We start with a nanobody seated against a bacterial pyridoxamine 5'-phosphate oxidase-related FMN-binding protein.

The target's sequence: MKEVVDFLMKSQIQYFATVGTDGKPKVRPFQLMMEEGGKLYFCTSNKKEVFKEVQKQPHVELCASGENFSWLRLKGKVVFSNELTLKAKVLEASPLVKSIYNSPDNPAFEVFYLADAVATIADFSGNPPRTYNL

The starting nanobody: QVQLQESGGGLVQPGGSLRLSCAASGGISRYDAYSWVRQAPGEGREWVSSILPGFDEIFYADSVKGRFTIARDNVKNTLYLLMDSLKSDDTAVYYCAKVDGGLRPGSPIHWGQGTQVTVSS

This is the structural model for those sequences.
């Protein structure tokens, strides 16, 4: 868990892939918001296409680049959280998220984690990828 | 030592327009976010707009949506706020801000000195 969180925080941007509502691949940048209770949390607006996409197909994958031509892949099933205490932690952790939404009960503000998550970290060393079941 | 320097403020009549500039001496980074924030006399700071270059995303506060436009010029390392249809309640000091690391938790905020915008007849 710590190695995965450290990789994602250091990578700065994670590219989040979904199945579009048209059945075609879609991808956009995301950033990890926090780890809590063994879950990796992200946020989005329910006004964005990605929100609709994961309602139809919640199985997703993200990719992030690391040092020395390494990369991380994280796959799992999107699960949204309605707990205001958790959403408040996410909101208060990031000044920009706080500016955009202002309050954890903003109706557009959505927080989610990936259930049944599996991460792999790979590089060009010839060693097998390292696998983490989260 | 100044990394953010605002200019372009002034006195304007209601309905008028202004363009604010923010020179980012350290450059515009795809990993950071850049914001305009304003403060009216006796008020707290009010977020106006943000741009996330690495995300190609732009956000506006509801109070300015449709009237203000945030833009950037990566060659000149300059952030702009184009303000149209100005109202008296837009009167404030306008600050440029850089949010290191964008949406990431604990991202530090770096502020410019501010530029005064006054909207009066």

Residues are numbered sequentially along each chain, without an antibody scheme. The binder's CDR3 lays Leu103 against target Gln31, Leu96 and Val97, and its backbone hydrogen-bonds to target Gln31, Ala93 and Ser94. From CDR2, Phe55 covers target Ile13 and Pro29 through Gln31, while Glu57 forms a salt bridge with target Lys48. Every structure and effect on binding here is a computed estimate, presumably sensible but never measured.

Our first round, P108K, is computed to be strongly favorable. Neither proline nor lysine holds a steady target contact at this CDR3 position, but neighboring Ser107 now rests against target Pro95. Removing proline's backbone constraint may let the loop settle differently, although the contacts hardly explain so large a gain. Lys108 enters the working design, the best so far and the base for further edits.

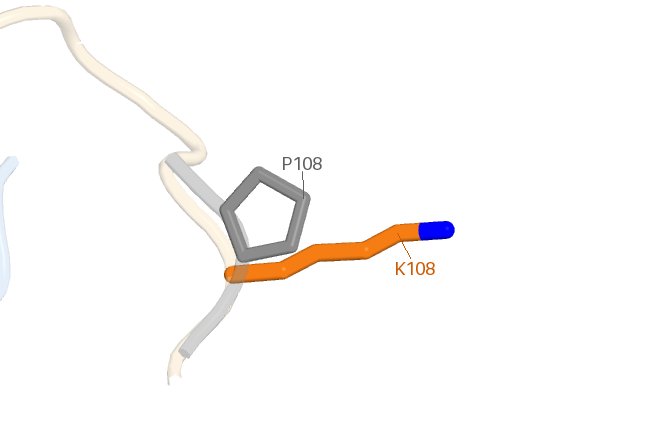
P108K, with the old side chain gray and the new one orange; target residues, blue elsewhere, are too distant to appear. Dashes in these pictures mark polar contacts in a single prediction; the description keeps to bonds found in a majority of the models.

Round two pairs E57R with G101K, and the computed result is strongly unfavorable. Binder Glu57 had its salt bridge to target Lys48, and binder Gly101 a backbone hydrogen bond to target Gln31. The variant cannot be placed reliably. An arginine facing a lysine suggests charge repulsion, but either edit could be responsible.

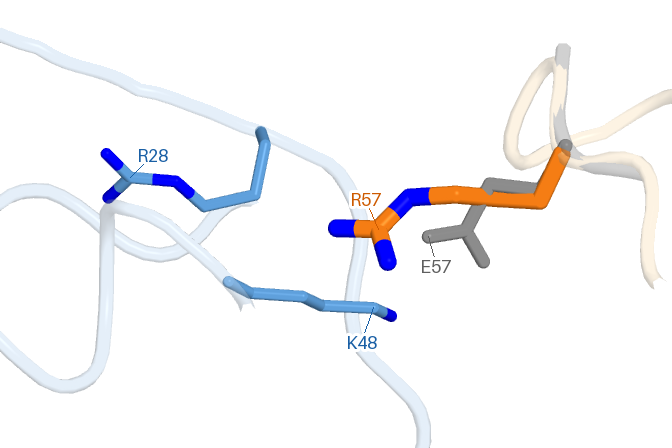
E57R laid onto the earlier pose, with target Arg28 and Lys48.

R104N, in round three, is computed to be very unfavorable. The binder's arginine hydrogen-bonded to the backbone of target Met9 and lay along Gln12 and Gln31. With asparagine, no dependable binding arrangement emerges, plausibly because this short, neutral side chain cannot span the same surface.

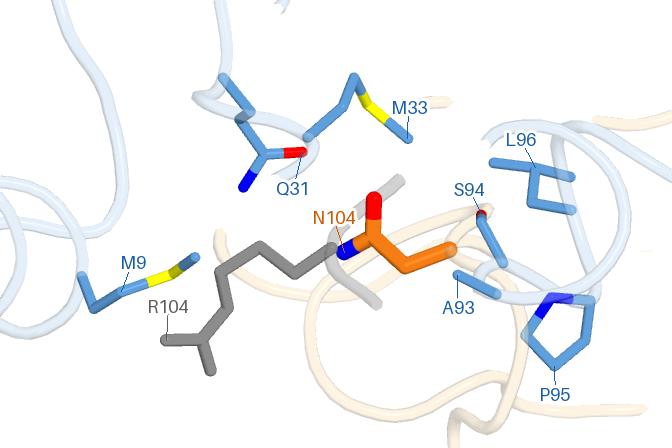
R104N overlaid on the earlier pose, near target Met9, Gln31, Met33 and Ala93 through Leu96.

Round four brings G102W and S107M, together computed to be highly unfavorable. Binder Gly102 only grazed target Gln31, Ser94 and Leu96, while binder Ser107 leaned on target Pro95. The new placement is too uncertain to read contacts from. Tryptophan may simply be too large for this part of the loop.

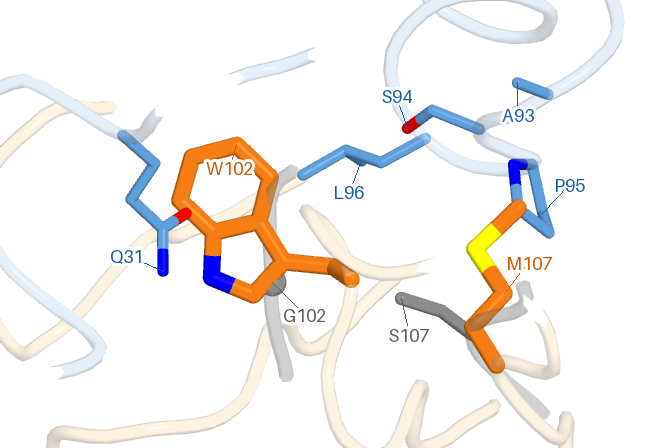
G102W and S107M on the earlier pose, with target Gln31 and Ala93 through Leu96.

In round five the same positions take G102A and S107G, and the computation is again strongly unfavorable. The light contacts of binder Gly102 and the packing of Ser107 give way to an unresolved pose. Both rounds remove Gly102, so the loop may need its tiny size or backbone freedom, though neither isolates it.

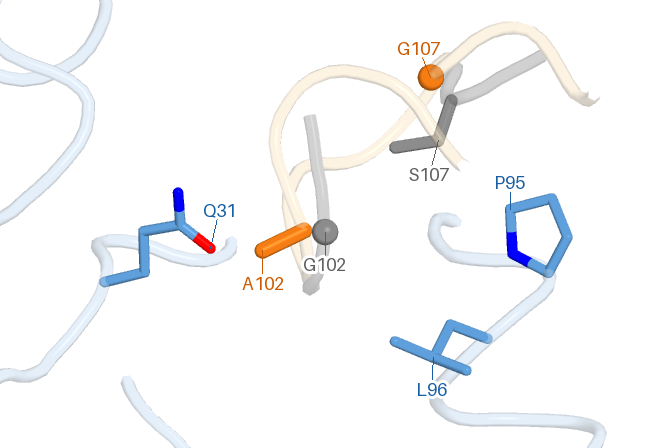
G102A and S107G beside target Gln31, Pro95 and Leu96.

G54A with V99Y, round six, is computed to be favorable. Binder Val99 merely brushed target Leu96. The tyrosine lies against target Pro95 and Leu96 and hydrogen-bonds to the target's own Ser99, matching a ring to the nonpolar surface and a hydroxyl to its polar edge. Binder Ala54 adds only a faint touch of target Ile13 to the one on Pro29. Elsewhere, binder Glu57 gains packing against target Lys48, and binder Arg104 loses its packing against target Gln12. Tyrosine looks the likelier contributor, but the edits arrive together, and both join the working design.

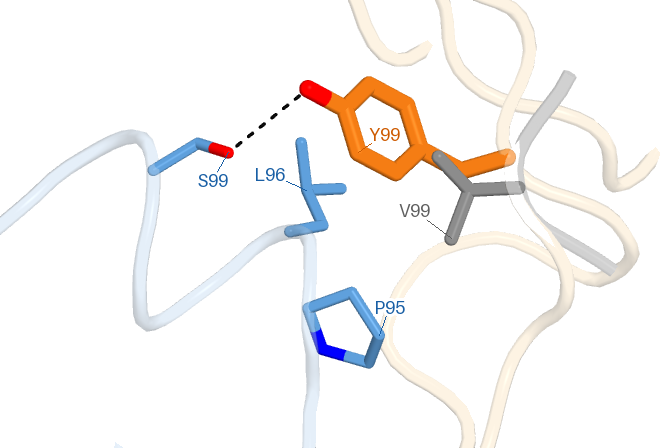
V99Y with target Pro95, Leu96 and Ser99.

For round seven, I58L plus G101Q, the computed effect is unfavorable. Binder position 58 loses a glancing contact with target Lys48. At binder position 101, the backbone hydrogen bond to target Gln31 fades to a light touch.

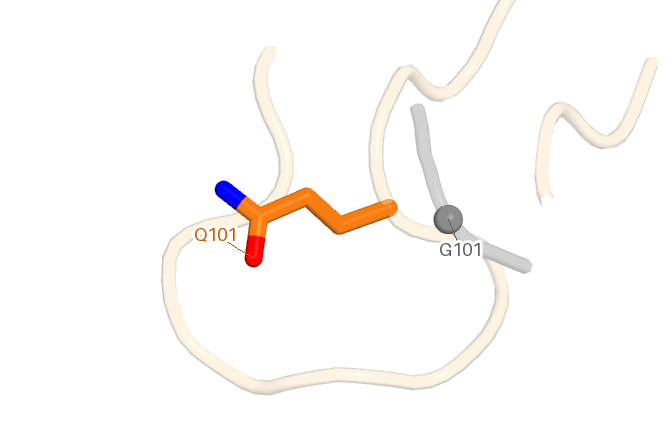
G101Q, with no target residue near enough to show.

Round eight makes G101Q alone, which is also computed to be unfavorable. This time the backbone bond to target Gln31 survives, so its loss cannot be the whole explanation. Packing against that glutamine shifts from binder Leu103 to Arg104, which also meets target Met9. A side chain at 101 may disturb how the loop sits.

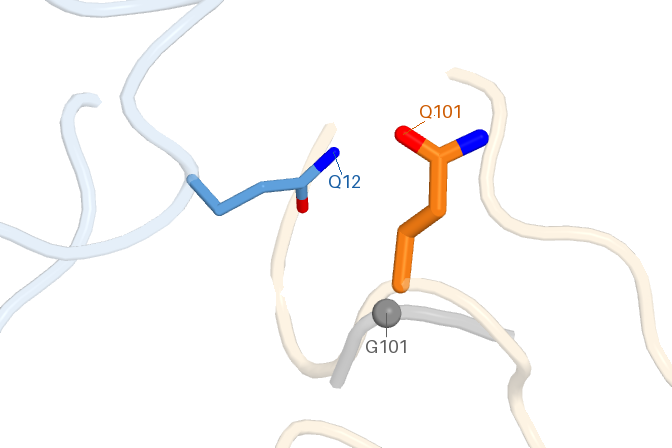
G101Q alongside target Gln12.

Y99F and G106L, in round nine, are computed to be unfavorable. Binder Phe99 keeps contact with target Pro95 and Leu96 but, lacking a hydroxyl, drops the hydrogen bond to target Ser99. Binder Leu106 retains glycine's backbone bond to target Ala93. The missing hydroxyl is a plausible cause, though the leucine may share the blame.

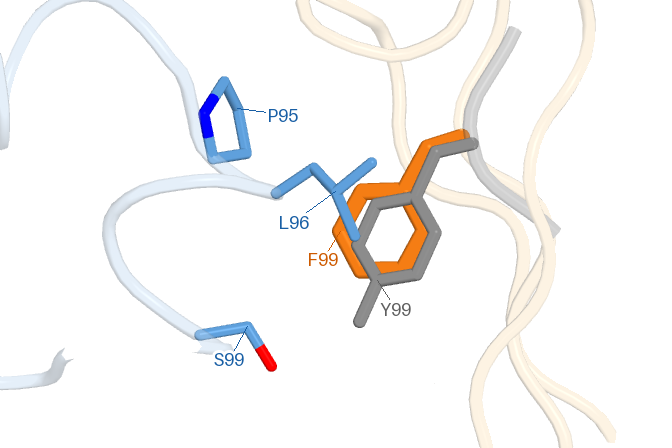
Y99F facing target Pro95, Leu96 and Ser99.

With G101T, round ten comes out unfavorable in the computation. Threonine makes the same backbone bond to target Gln31 as glycine, so the contacts offer no explanation. Taken with the glutamine result, this suggests the loop benefits from glycine's flexibility or small size.

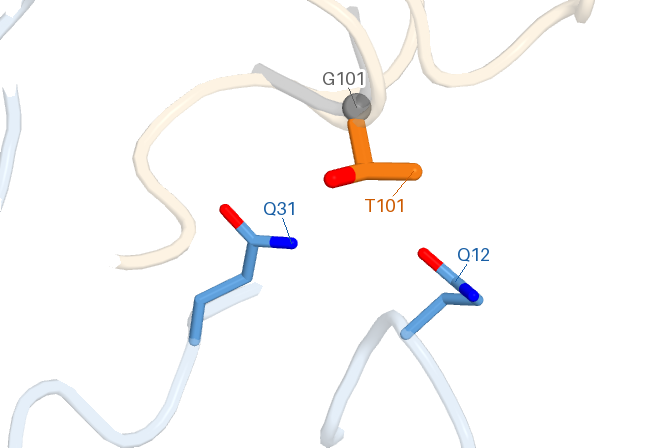
G101T near target Gln12 and Gln31.

Round eleven combines A54I and R104G and is computed to be strongly unfavorable. Binder Ile54, like alanine, just skims target Ile13 and Pro29. Binder Arg104 by now touches the target only lightly, around Met9, Gln12, Gln31 and Ala93 through Pro95. Glycine in its place makes a backbone bond to target Gln31, while binder Tyr99 loses its bond to target Ser99. Arginine may help seat the whole loop, although its effect is not separated from that of A54I.

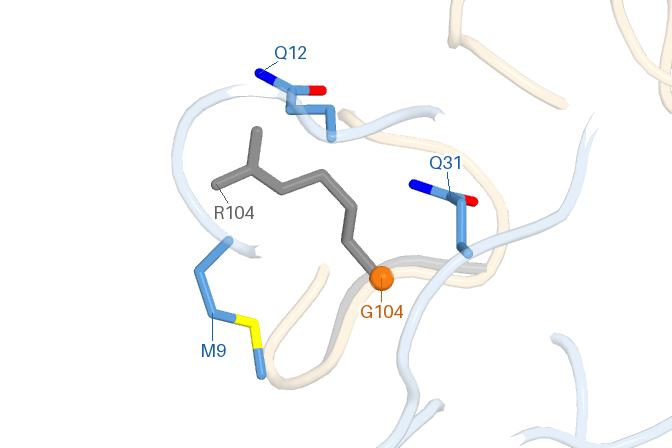
R104G with target Met9, Gln12 and Gln31.

Y99T accompanies R104G in round twelve, with a computed outcome that is highly unfavorable. The binder gives up both the tyrosine that engaged target Pro95, Leu96 and Ser99 and the arginine's broad, light contact. No trustworthy pose remains, perhaps because CDR3 loses support on both sides.

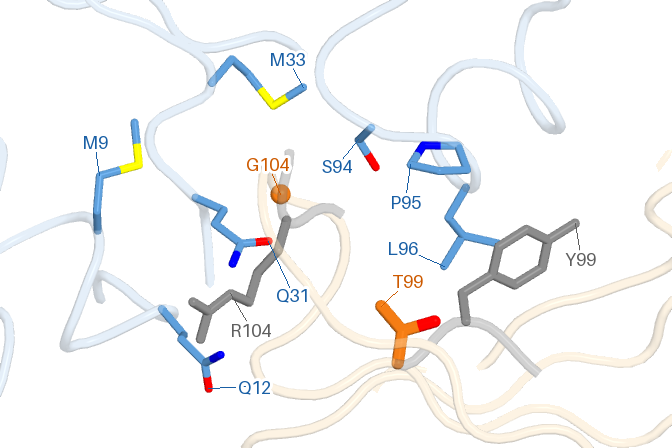
R104G and Y99T among target Met9, Gln12, Gln31, Met33 and Ser94 through Leu96.

Round thirteen, P105V with S107M, is computed to be unfavorable. Binder Pro105 nestled among target Met9, Met33 and Ala93. Valine keeps only Ala93, taking over the backbone bond that binder Gly106 made there. Binder Met107 meets target Pro95 as serine did, and binder Arg104 gains packing against target Met9 and Gln31. The cost may lie in losing proline's fit against the methionines.

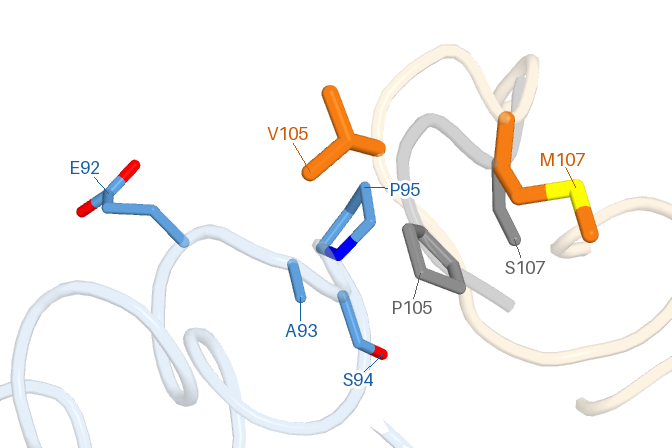
P105V and S107M, with the old binder laid onto the new pose, beside target Glu92 through Pro95.

For L52Y in round fourteen, the computed change is unfavorable. The binder trades leucine's nonpolar contact with target Leu96 for a hydrogen bond to target Gln31. Apparently the new bond does not repay the lost hydrophobic packing.

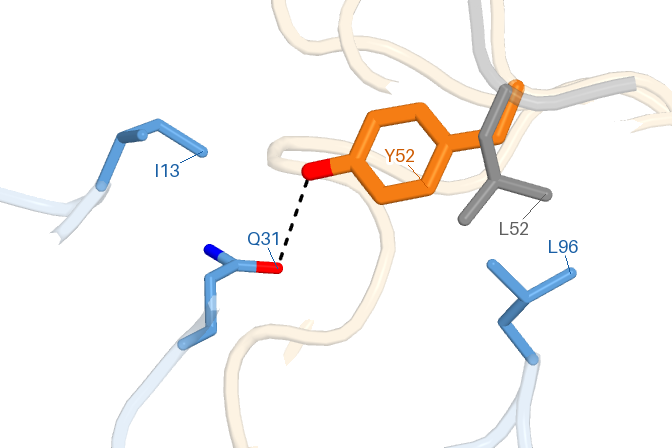
L52Y with target Ile13, Gln31 and Leu96.

Round fifteen's edit, S35R, is computed to be very unfavorable. This CDR1 serine scarcely reached target Leu96, whereas arginine presses against target Ser99 and hydrogen-bonds to it. Binder Arg104 also gains a bond to target Gln12. However, binder Trp47 loses its packing against target Ser99 and Ile100, as binder Glu57 does against target Lys48. The long side chain seems to displace contacts worth more than those it adds.

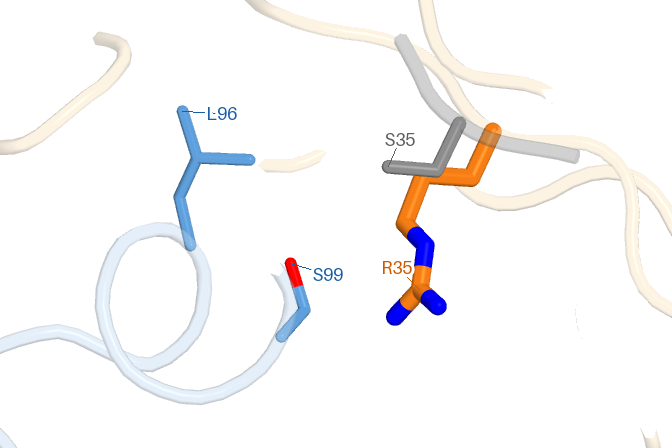
S35R next to target Leu96 and Ser99.

L52I and L103F make up round sixteen, and the pair is computed to be favorable. Binder Ile52 preserves the contact with target Leu96. Binder Phe103 keeps the backbone bonds to target Gln31 and Ser94 and the packing against Gln31 and Leu96. It also reaches target Val97 and Ile100, beyond what leucine covers in the working design, and binder Arg104 regains packing against target Gln12. The ring plausibly fills this hydrophobic patch better, though neither edit is tested alone. Both are carried forward.

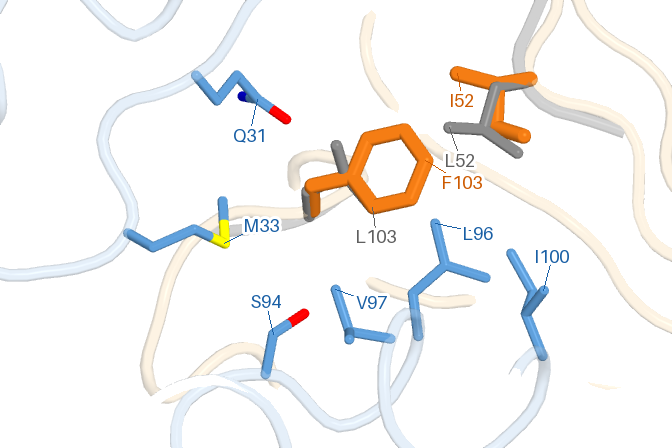
L103F and L52I amid target Gln31, Met33, Ser94, Leu96, Val97 and Ile100.

In round seventeen, Y99Q is computed to be strongly unfavorable. Glutamine still lies against target Pro95 and Leu96 and bonds to the Pro95 backbone, but tyrosine's packing and hydrogen bond with target Ser99 disappear. Binder Ser50 also loses its packing against target Ile100, and binder Arg104 its backbone bond to target Gln31. A flexible amide seems a poor substitute for a rigid ring tipped with a hydroxyl.

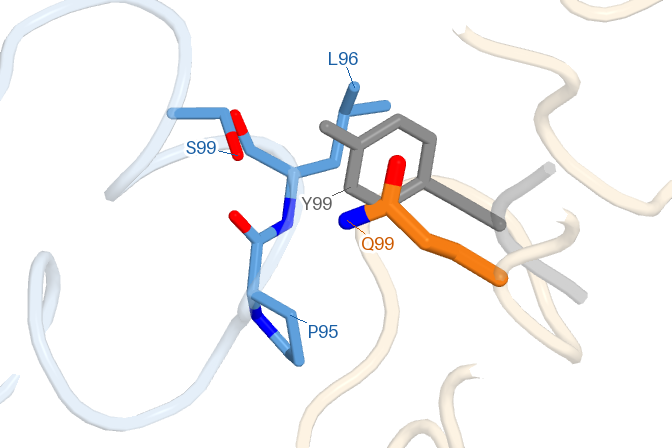
Y99Q with target Pro95, Leu96 and Ser99.

The best design overall is therefore the one from round sixteen, carrying L52I, G54A, V99Y, L103F and P108K. It is computed to be far more favorable than the start, and its interface is predicted with confidence.

Its sequence: QVQLQESGGGLVQPGGSLRLSCAASGGISRYDAYSWVRQAPGEGREWVSSIIPAFDEIFYADSVKGRFTIARDNVKNTLYLLMDSLKSDDTAVYYCAKYDGGFRPGSKIHWGQGTQVTVSS

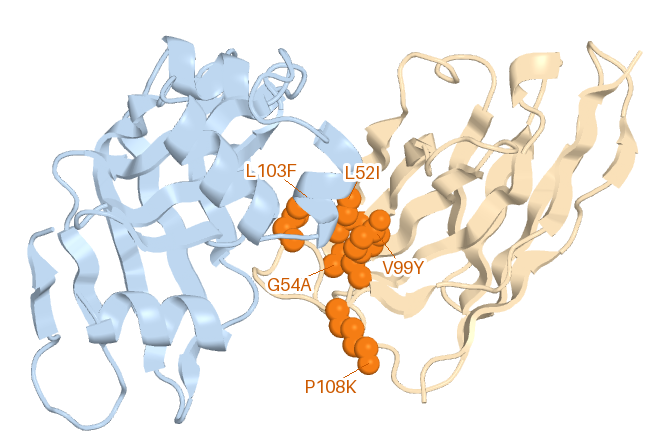
The whole final complex, with the target pale blue, the binder pale orange and side chains changed from the start as orange spheres.

So what does this target want? The predictions favor hydrophobic cover over its helix from Pro95 to Ile100, supplied by binder Phe103, an aliphatic residue at 52, and Trp47, Phe59 and Ile109. They favor tyrosine at binder 99, where it can both pack and hydrogen-bond to target Ser99. Binder Phe55 and the Glu57 salt bridge hold the neighboring surface, while the CDR3 backbone bonds to target Gln31, Ala93 and Ser94.

Within that loop, the predictions favor glycine at 101, arginine at 104 and lysine over proline at 108. Paired edits suggest, less firmly, keeping Gly102, Pro105 and the negative charge at 57. For predicted binding, avoid crowding the glycines, shortening Arg104, or buying a hydrogen bond at binder 35 or 52 at the price of existing packing.